Mutating a minibinder against a Sphingomonas chalcone isomerase domain-containing protein

The surface the binder covers is made almost entirely of loops, where hydrophobic side chains mix with charged ones and exposed backbone. It belongs to a chalcone isomerase domain-containing protein from Sphingomonas, and the sequence shown may be just one domain. The binder is a helical miniprotein of 80 residues. All structures and binding outcomes here are computed, and none is measured.

Target: MLGLLIAASVAASNPGWAKFSRQTIGIGPTVTIGRFDEKGTKRSIHWFRFQEDVRVQKDKARTLWADSRNCPAVRTALDALSDVRFGVQAPPDRNDGPVVIQLDGVGYTFENRLAFGPGKEIVSIYARERSPLAIWIDATLDGLKPCWSETAPEQ

Starting binder: GRRRRRDEDEEEEEELDEDDREQIARLVEKIFSRLKKAKARGRLTEDKIEYTFEEAEKNFVKKYAKEIIKELKKRLKKLR

In silico complex, binder last:
Amino acid sequence: MLGLLIAASVAASNPGWAKFSRQTIGIGPTVTIGRFDEKGTKRSIHWFRFQEDVRVQKDKARTLWADSRNCPAVRTALDALSDVRFGVQAPPDRNDGPVVIQLDGVGYTFENRLAFGPGKEIVSIYARERSPLAIWIDATLDGLKPCWSETAPEQ
Amino acid sequence: GRRRRRDEDEEEEEELDEDDREQIARLVEKIFSRLKKAKARGRLTEDKIEYTFEEAEKNFVKKYAKEIIKELKKRLKKLR
Repeated sequence: MLGLLIAASVAASNPGWAKFSRQTIGIGPTVTIGRFDEKGTKRSIHWFRFQEDVRVQKDKARTLWADSRNCPAVRTALDALSDVRFGVQAPPDRNDGPVVIQLDGVGYTFENRLAFGPGKEIVSIYARERSPLAIWIDATLDGLKPCWSETAPEQ
Repeated sequence: GRRRRRDEDEEEEEELDEDDREQIARLVEKIFSRLKKAKARGRLTEDKIEYTFEEAEKNFVKKYAKEIIKELKKRLKKLR
């Protein structure tokens, strides 16, 4: 009876390999990016997990999912990510730590987790509005709008 | 009738329960901490305060936004 395994959904705590956020006034959603290999085809399935840490009504924090099987915007975003350029002429969008006193506008972050090694190495990037990273994050969130589902992807 | 109209048309503000108030307090602390730091550095303007209120209204349901803005206004007056 090997091979009669029940498919498991991606866990809400799965850290993925990257995370980004769009914040205004110190609050905003976080999106985690991960992947798994589909069992039947061994195809990489990419998923985005949207987590909102503030209540909208009396509901708890909202978690939504999109994955590359049903949402072409997932692959579009990942393809575009390789072309994101961090402005070397705009110091606030350099990865040199948080901007402590930025009040107006939208703040954008992107964190990339290293796949292995003994340390907890994370590359963190902060960027302002209109930076290449900000443009990518906004375009990605817009493109994913029709894709969000409350159901976690099945592996 | 008047009672029926109030029940149907009025978006009656539901009371905030204890969990709501705890969550609102945390949100207010996060938002106000940024405003206080900006004030200390001479970068807090009325435009930035208005922006903060507008964003709160955009990001939270009405009853949350109303209470958050109320608490922020109270704390900002004490900064002066």

Each mutant is made from and compared with the incumbent, the best design so far. Mutations are always in the binder.

Q: What comes of A to I at position 38 with E to N at position 55?

A: The mutant is predicted to bind worse and is dropped. A38, in helix 2, lay against the target's L103, while E55, in helix 3, hydrogen bonded to target T24 and packed on T24 and I25. Isoleucine may crowd its site, or asparagine may fall short, but the model gives no reliable complex to inspect.

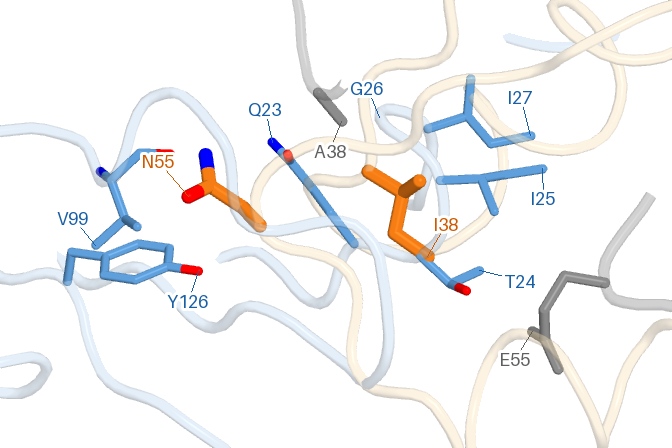
Positions 38 and 55 mutated to I and N, overlaid on the incumbent's pose near target T24, I25 and V99, with old side chains gray, new ones orange and target residues blue. Throughout, dashed lines are the polar contacts of just the one model drawn; the discussion ignores those that don't recur across predictions.

Q: And K to R at position 30 with R to S at position 41?

A: This pair is predicted to be beneficial and makes the new incumbent. In helix 2, K30 only grazed the target's D53, whereas R30 forms a salt bridge with it and hydrogen bonds to the target's G26 backbone. S41 gives up arginine's packing on target I101 and just brushes V99. The branched, charged tip of R30 is the likelier source of the gain, though it is not tested alone.

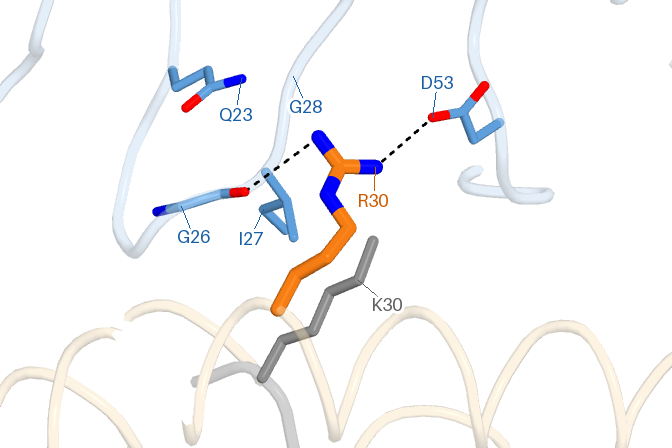
K to R at position 30, beside target G26 and D53.

Q: How about K to R at position 37 and F to R at position 60?

A: Predicted binding is far worse, so neither is kept. K37 packed on the target's I101, and F60, in a binder loop, on target I27. The mutant cannot be placed with confidence. Replacing an aromatic ring with a charge beside isoleucine seems the harsher mutation.

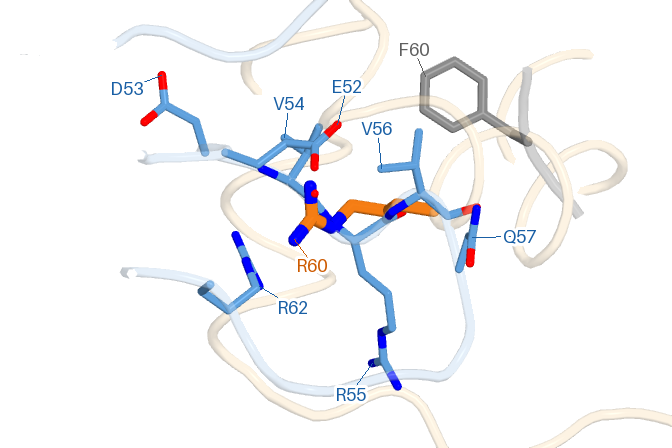
F to R at position 60, overlaid on the incumbent's pose near target V54, R55 and V56.

Q: What follows from R to L at position 34 and R to Q at position 43?

A: By the model, this mutant is less likely to bind, and the incumbent stays. R34 lay across the target's I25 and G26 and hydrogen bonded to its Q102 backbone, which a leucine side chain cannot do. R43, in a loop, scarcely reached target V100. The new pose is uncertain, but position 34 had more to lose.

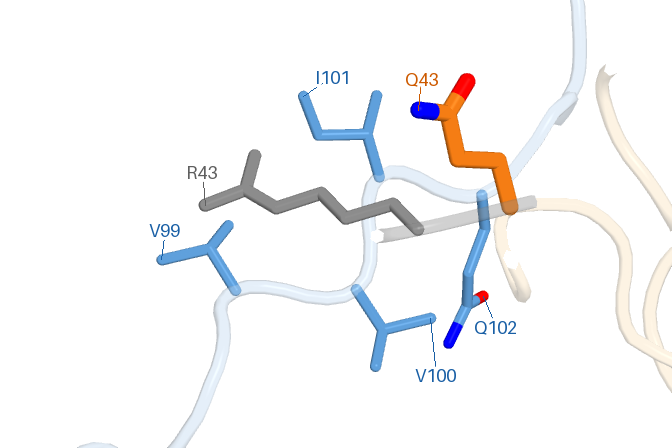
R to Q at position 43, near target V99, V100 and I101.

Q: What does N to M at position 59 do alone?

A: It is predicted to bind better and is carried forward. N59, in helix 3, only skimmed the target's T24, I27 and V56, but M59 packs on T24, I25 and I27. Binder R30 now rests on target I27 too, and E55 trades its hydrogen bond to target T24 for packing. A flexible, nonpolar side chain apparently suits this greasy patch.

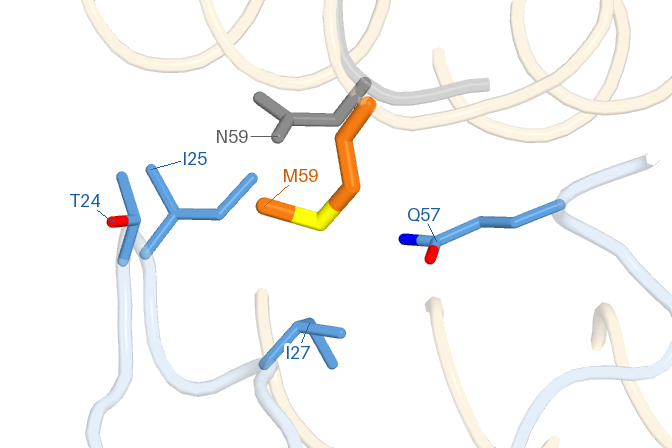
N to M at position 59, with target T24, I25 and I27.

Q: And R to A at position 26?

A: The mutation is predicted to be neutral and is not adopted. Neither side chain makes lasting contact with the target from this spot in helix 2. Elsewhere, binder R34 gains a hydrogen bond to the target's L103 backbone, while F60 loses its packing on target V56.

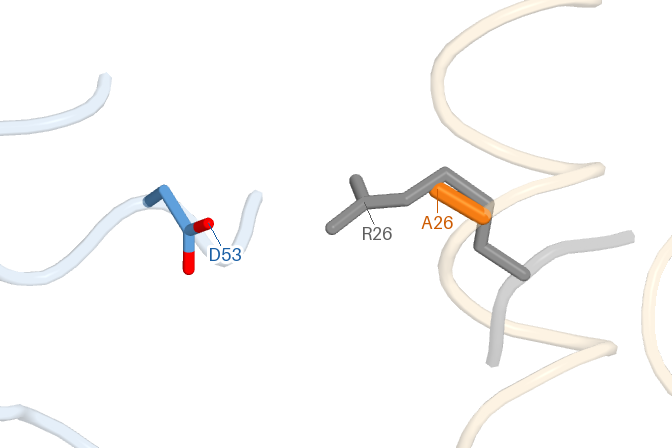
R to A at position 26, near target D53.

Q: What happens with Y to R at position 51 and V to E at position 61?

A: The pair is predicted to be strongly deleterious and is discarded. Y51, in helix 3, packed on the target's I25, L103 and D104 and hydrogen bonded to its G105 backbone. The binder's V61 rested on target Q57 and K58. Both new residues could in principle meet opposite charges, yet no dependable pose emerges, perhaps because the packing matters more.

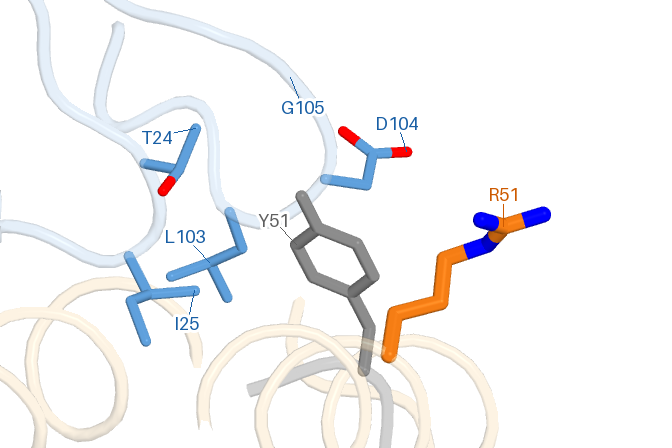
Y to R at position 51, among target I25, L103, D104 and G105.

Q: What of R to K at position 34 with L to E at position 35?

A: The mutant is far less likely to bind, by the model, and is set aside without a trustworthy pose. Lysine keeps the charge of R34 but may not reproduce its bond to the target's Q102 backbone. Glutamate puts a charge where L35 met the target's hydrophobic L103. Either could be costly.

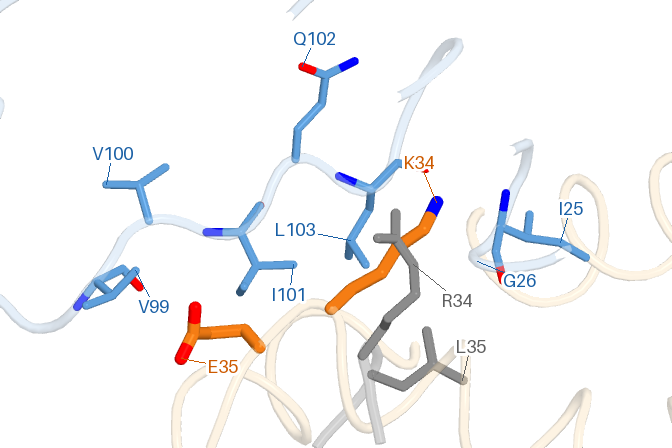
Positions 34 and 35 mutated to K and E, overlaid on the incumbent's pose near target I25, Q102 and L103.

Q: How do R to Y at position 30 and F to D at position 60 fare?

A: They are predicted to bind much worse, leaving the incumbent in place. Tyrosine cannot replace the salt bridge from R30 to the target's D53, and aspartate is a poor substitute for F60 against target I27 and V56. These are inferences from the old contacts, since the new arrangement is unresolved.

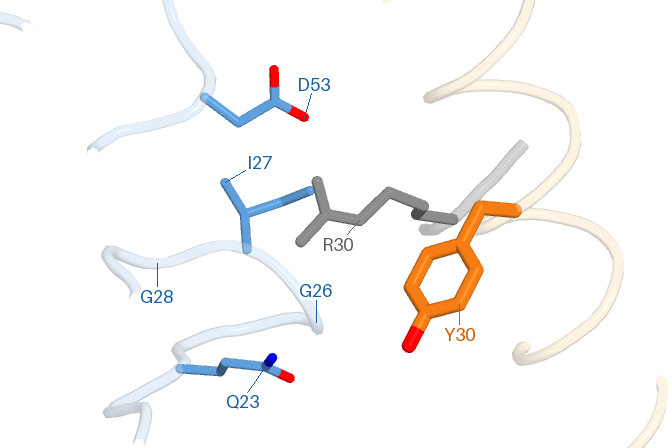
R to Y at position 30, overlaid on the incumbent's pose near target G26, I27 and D53.

Q: And L to E at position 44 with Y to F at position 51?

A: The predicted effect is severely deleterious, and both are rejected. L44, in a loop, had only a glancing contact with the target's L103. Phenylalanine keeps the ring of Y51 but lacks the hydroxyl to bond with the target's G105 backbone. With no convincing complex, that loss cannot be separated from the new charge at 44.

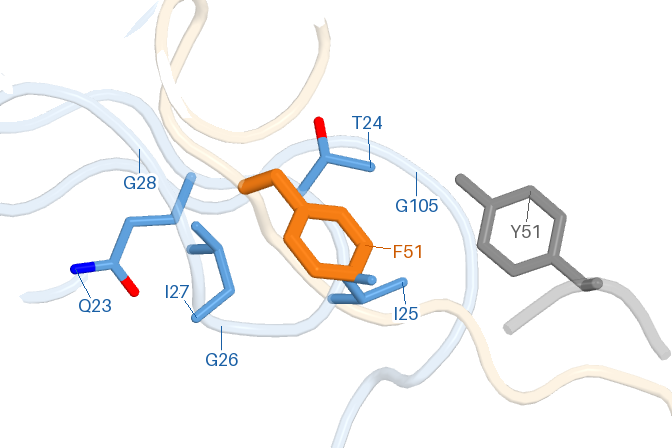
Y to F at position 51, overlaid on the incumbent's pose near target T24, I25 and G105.

Q: What does M to Q at position 59 bring?

A: Binding is predicted to be worse, so methionine stays. Q59 hydrogen bonds to the target's T24 but gives up packing on T24, I25 and I27. Binder E55 and F60 also lose their packing on target T24 and V56, respectively. Methionine has outdone both asparagine and the similarly sized glutamine, suggesting that nonpolar character is what counts.

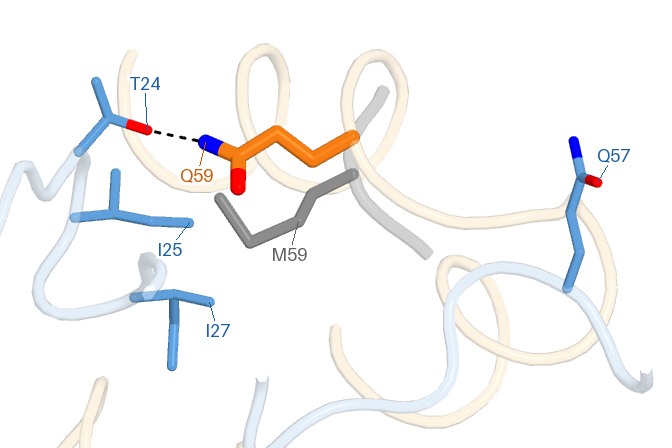
M to Q at position 59, with target T24, I25 and I27.

Q: What about R to H at position 26 and L to W at position 35?

A: The mutant is predicted to bind about as well as the incumbent, which is retained. H26, like arginine, has no persistent target partner. W35 packs on the target's L103 as leucine did, and binder R34 joins it there. Position 35 seems to have room for a larger hydrophobic residue without profiting from it.

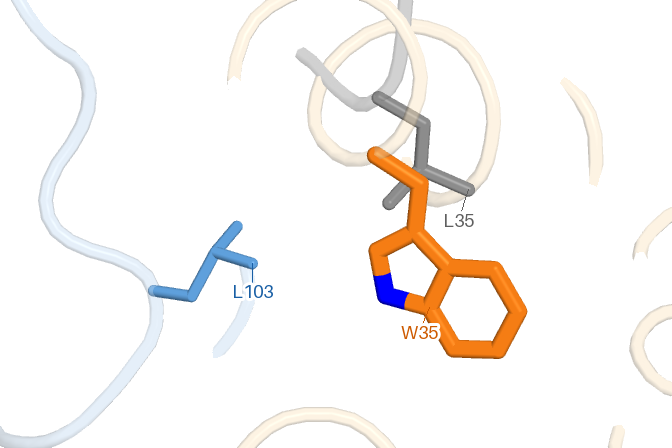
L to W at position 35, against target L103.

Q: How does the model treat L to A at position 27 with R to Q at position 43?

A: It rates the mutant more likely to bind, and both mutations are kept. R43 packed on the target's V100; Q43 packs on V100 and I101 and hydrogen bonds to the backbone of V99 and I101, a role well suited to an amide. A27 sheds leucine's packing on target I27 and V56, only brushing I27 and V54. Binder D17 and D20 gain salt bridges to target K58, and R26 bonds to the target's D53 backbone. The smaller residue may let helix 2 settle differently, though neither mutation is isolated.

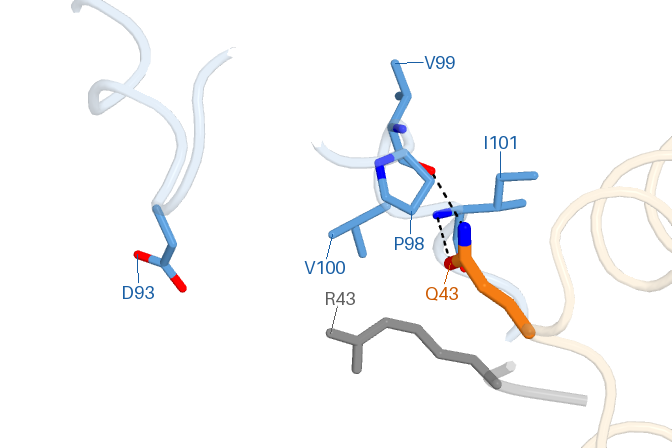
R to Q at position 43, alongside target V99, V100 and I101.

Q: And A to S at position 27 with Y to F at position 51?

A: This one is predicted to bind far worse and goes no further. S27 touches the target as lightly as alanine did. F51 still packs on target I25 and D104 but loses L103 and the hydrogen bond to G105. The binder's salt bridges to target K58 and its A38 contact with target I101 vanish, while Y64 picks up target R55. Both F51 mutants fare badly, which points to the hydroxyl without proving it.

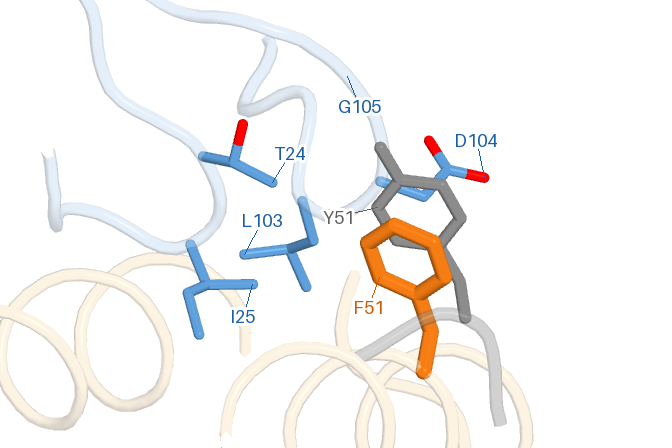
Y to F at position 51, among target I25, L103, D104 and G105.

Q: What results from Q to N at position 23 and S to Y at position 41?

A: The combination is predicted to be beneficial and becomes the incumbent. N23, in helix 2, keeps glutamine's packing and backbone hydrogen bond at the target's R55 and adds packing on V54. S41 hardly reached target I101, whereas Y41 lays its broad ring on V99 and I101. Binder F60 also gains target R55. Both mutations add packing, so either may be responsible.

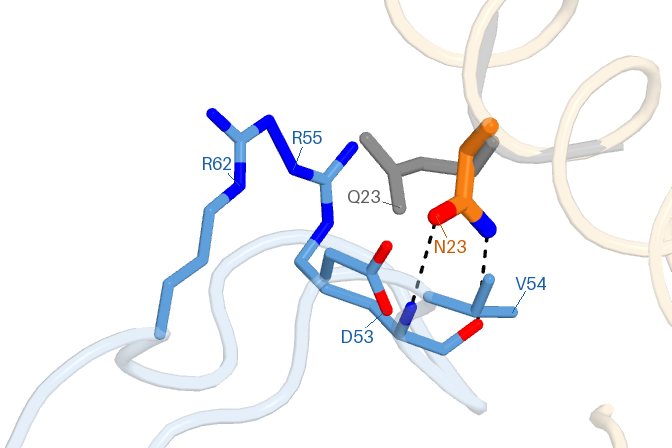
Q to N at position 23, beside target V54 and R55.

Q: What about D to Q at position 20 with Y to R at position 51?

A: By the model, binding is much less likely, and neither is taken up. Neutral glutamine cannot keep the salt bridge from D20 to the target's K58, and arginine removes the ring that lay on target I25 and D104. The pose is too uncertain to show which matters more.

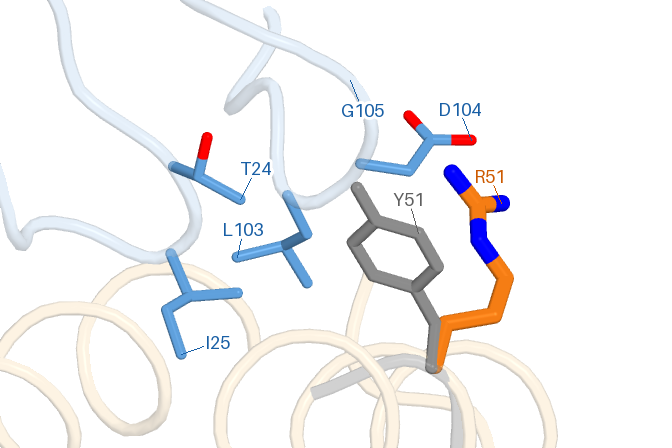
Y to R at position 51, overlaid on the incumbent's pose near target I25, D104 and G105.

Q: And R to L at position 34 with Y to R at position 51?

A: The mutant is predicted to bind worse, and the incumbent holds. L34 still packs on the target's I25 but loses G26 and the bond to the Q102 backbone. R51 forms a salt bridge with target D104 while losing I25 and the bond to G105. The new charge pair does not appear to repay these losses.

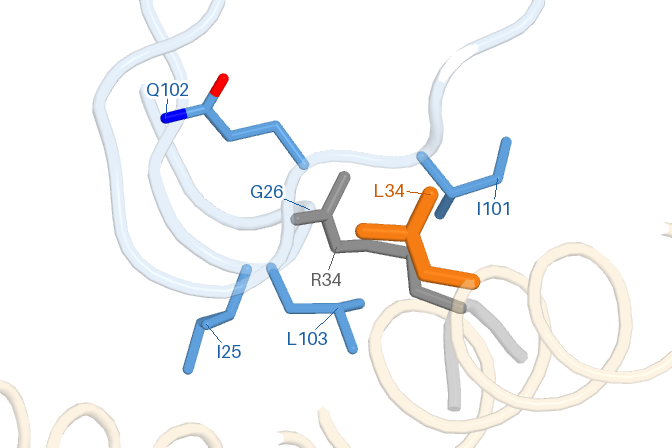
R to L at position 34, near target I25, G26 and Q102.

The best design overall is the mutant that introduced N23 and Y41, and it also carries A27, R30, Q43 and M59. It is predicted to bind far better than the starting binder, with a confidently modelled interface.

Final binder: GRRRRRDEDEEEEEELDEDDRENIARAVERIFSRLKKAKAYGQLTEDKIEYTFEEAEKMFVKKYAKEIIKELKKRLKKLR

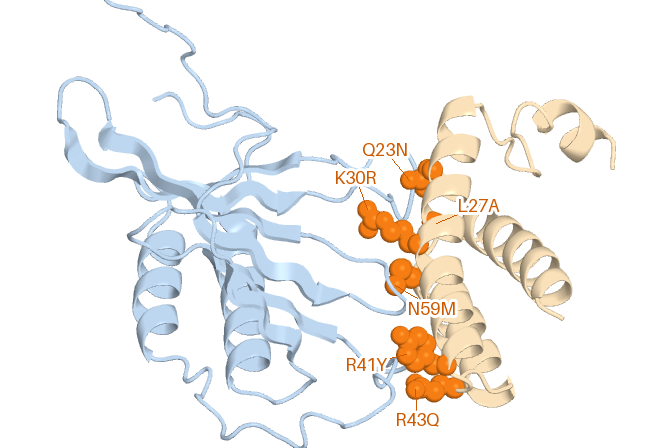
The whole final complex, with the target pale blue, the binder pale orange and side chains that differ from the start as orange spheres.

The predictions favor nonpolar cover for the target's hydrophobic loops. Binder I31, M59 and F60 cover the patch formed by target I25, I27 and V56, with methionine at 59 the best-isolated preference. L35, A38 and Y41 cover target V99, I101 and L103, and tryptophan is tolerated at 35.

Around that packing, the model favors side chains that hydrogen bond to the target's backbone: tyrosine at 51 for G105, arginine at 34 for Q102, glutamine at 43 for V99 and I101, and an amide at 23 for R55. Arginine at 30 and aspartates at 17 and 20 complement target D53 and K58, and position 27 can be small.

The predictions argue against polar amides at 59, charges at 35 or 60, and replacing R30, R34 or Y51, even with close relatives at 34 and 51. Apart from position 59, those cautions rest on paired mutations and are less certain.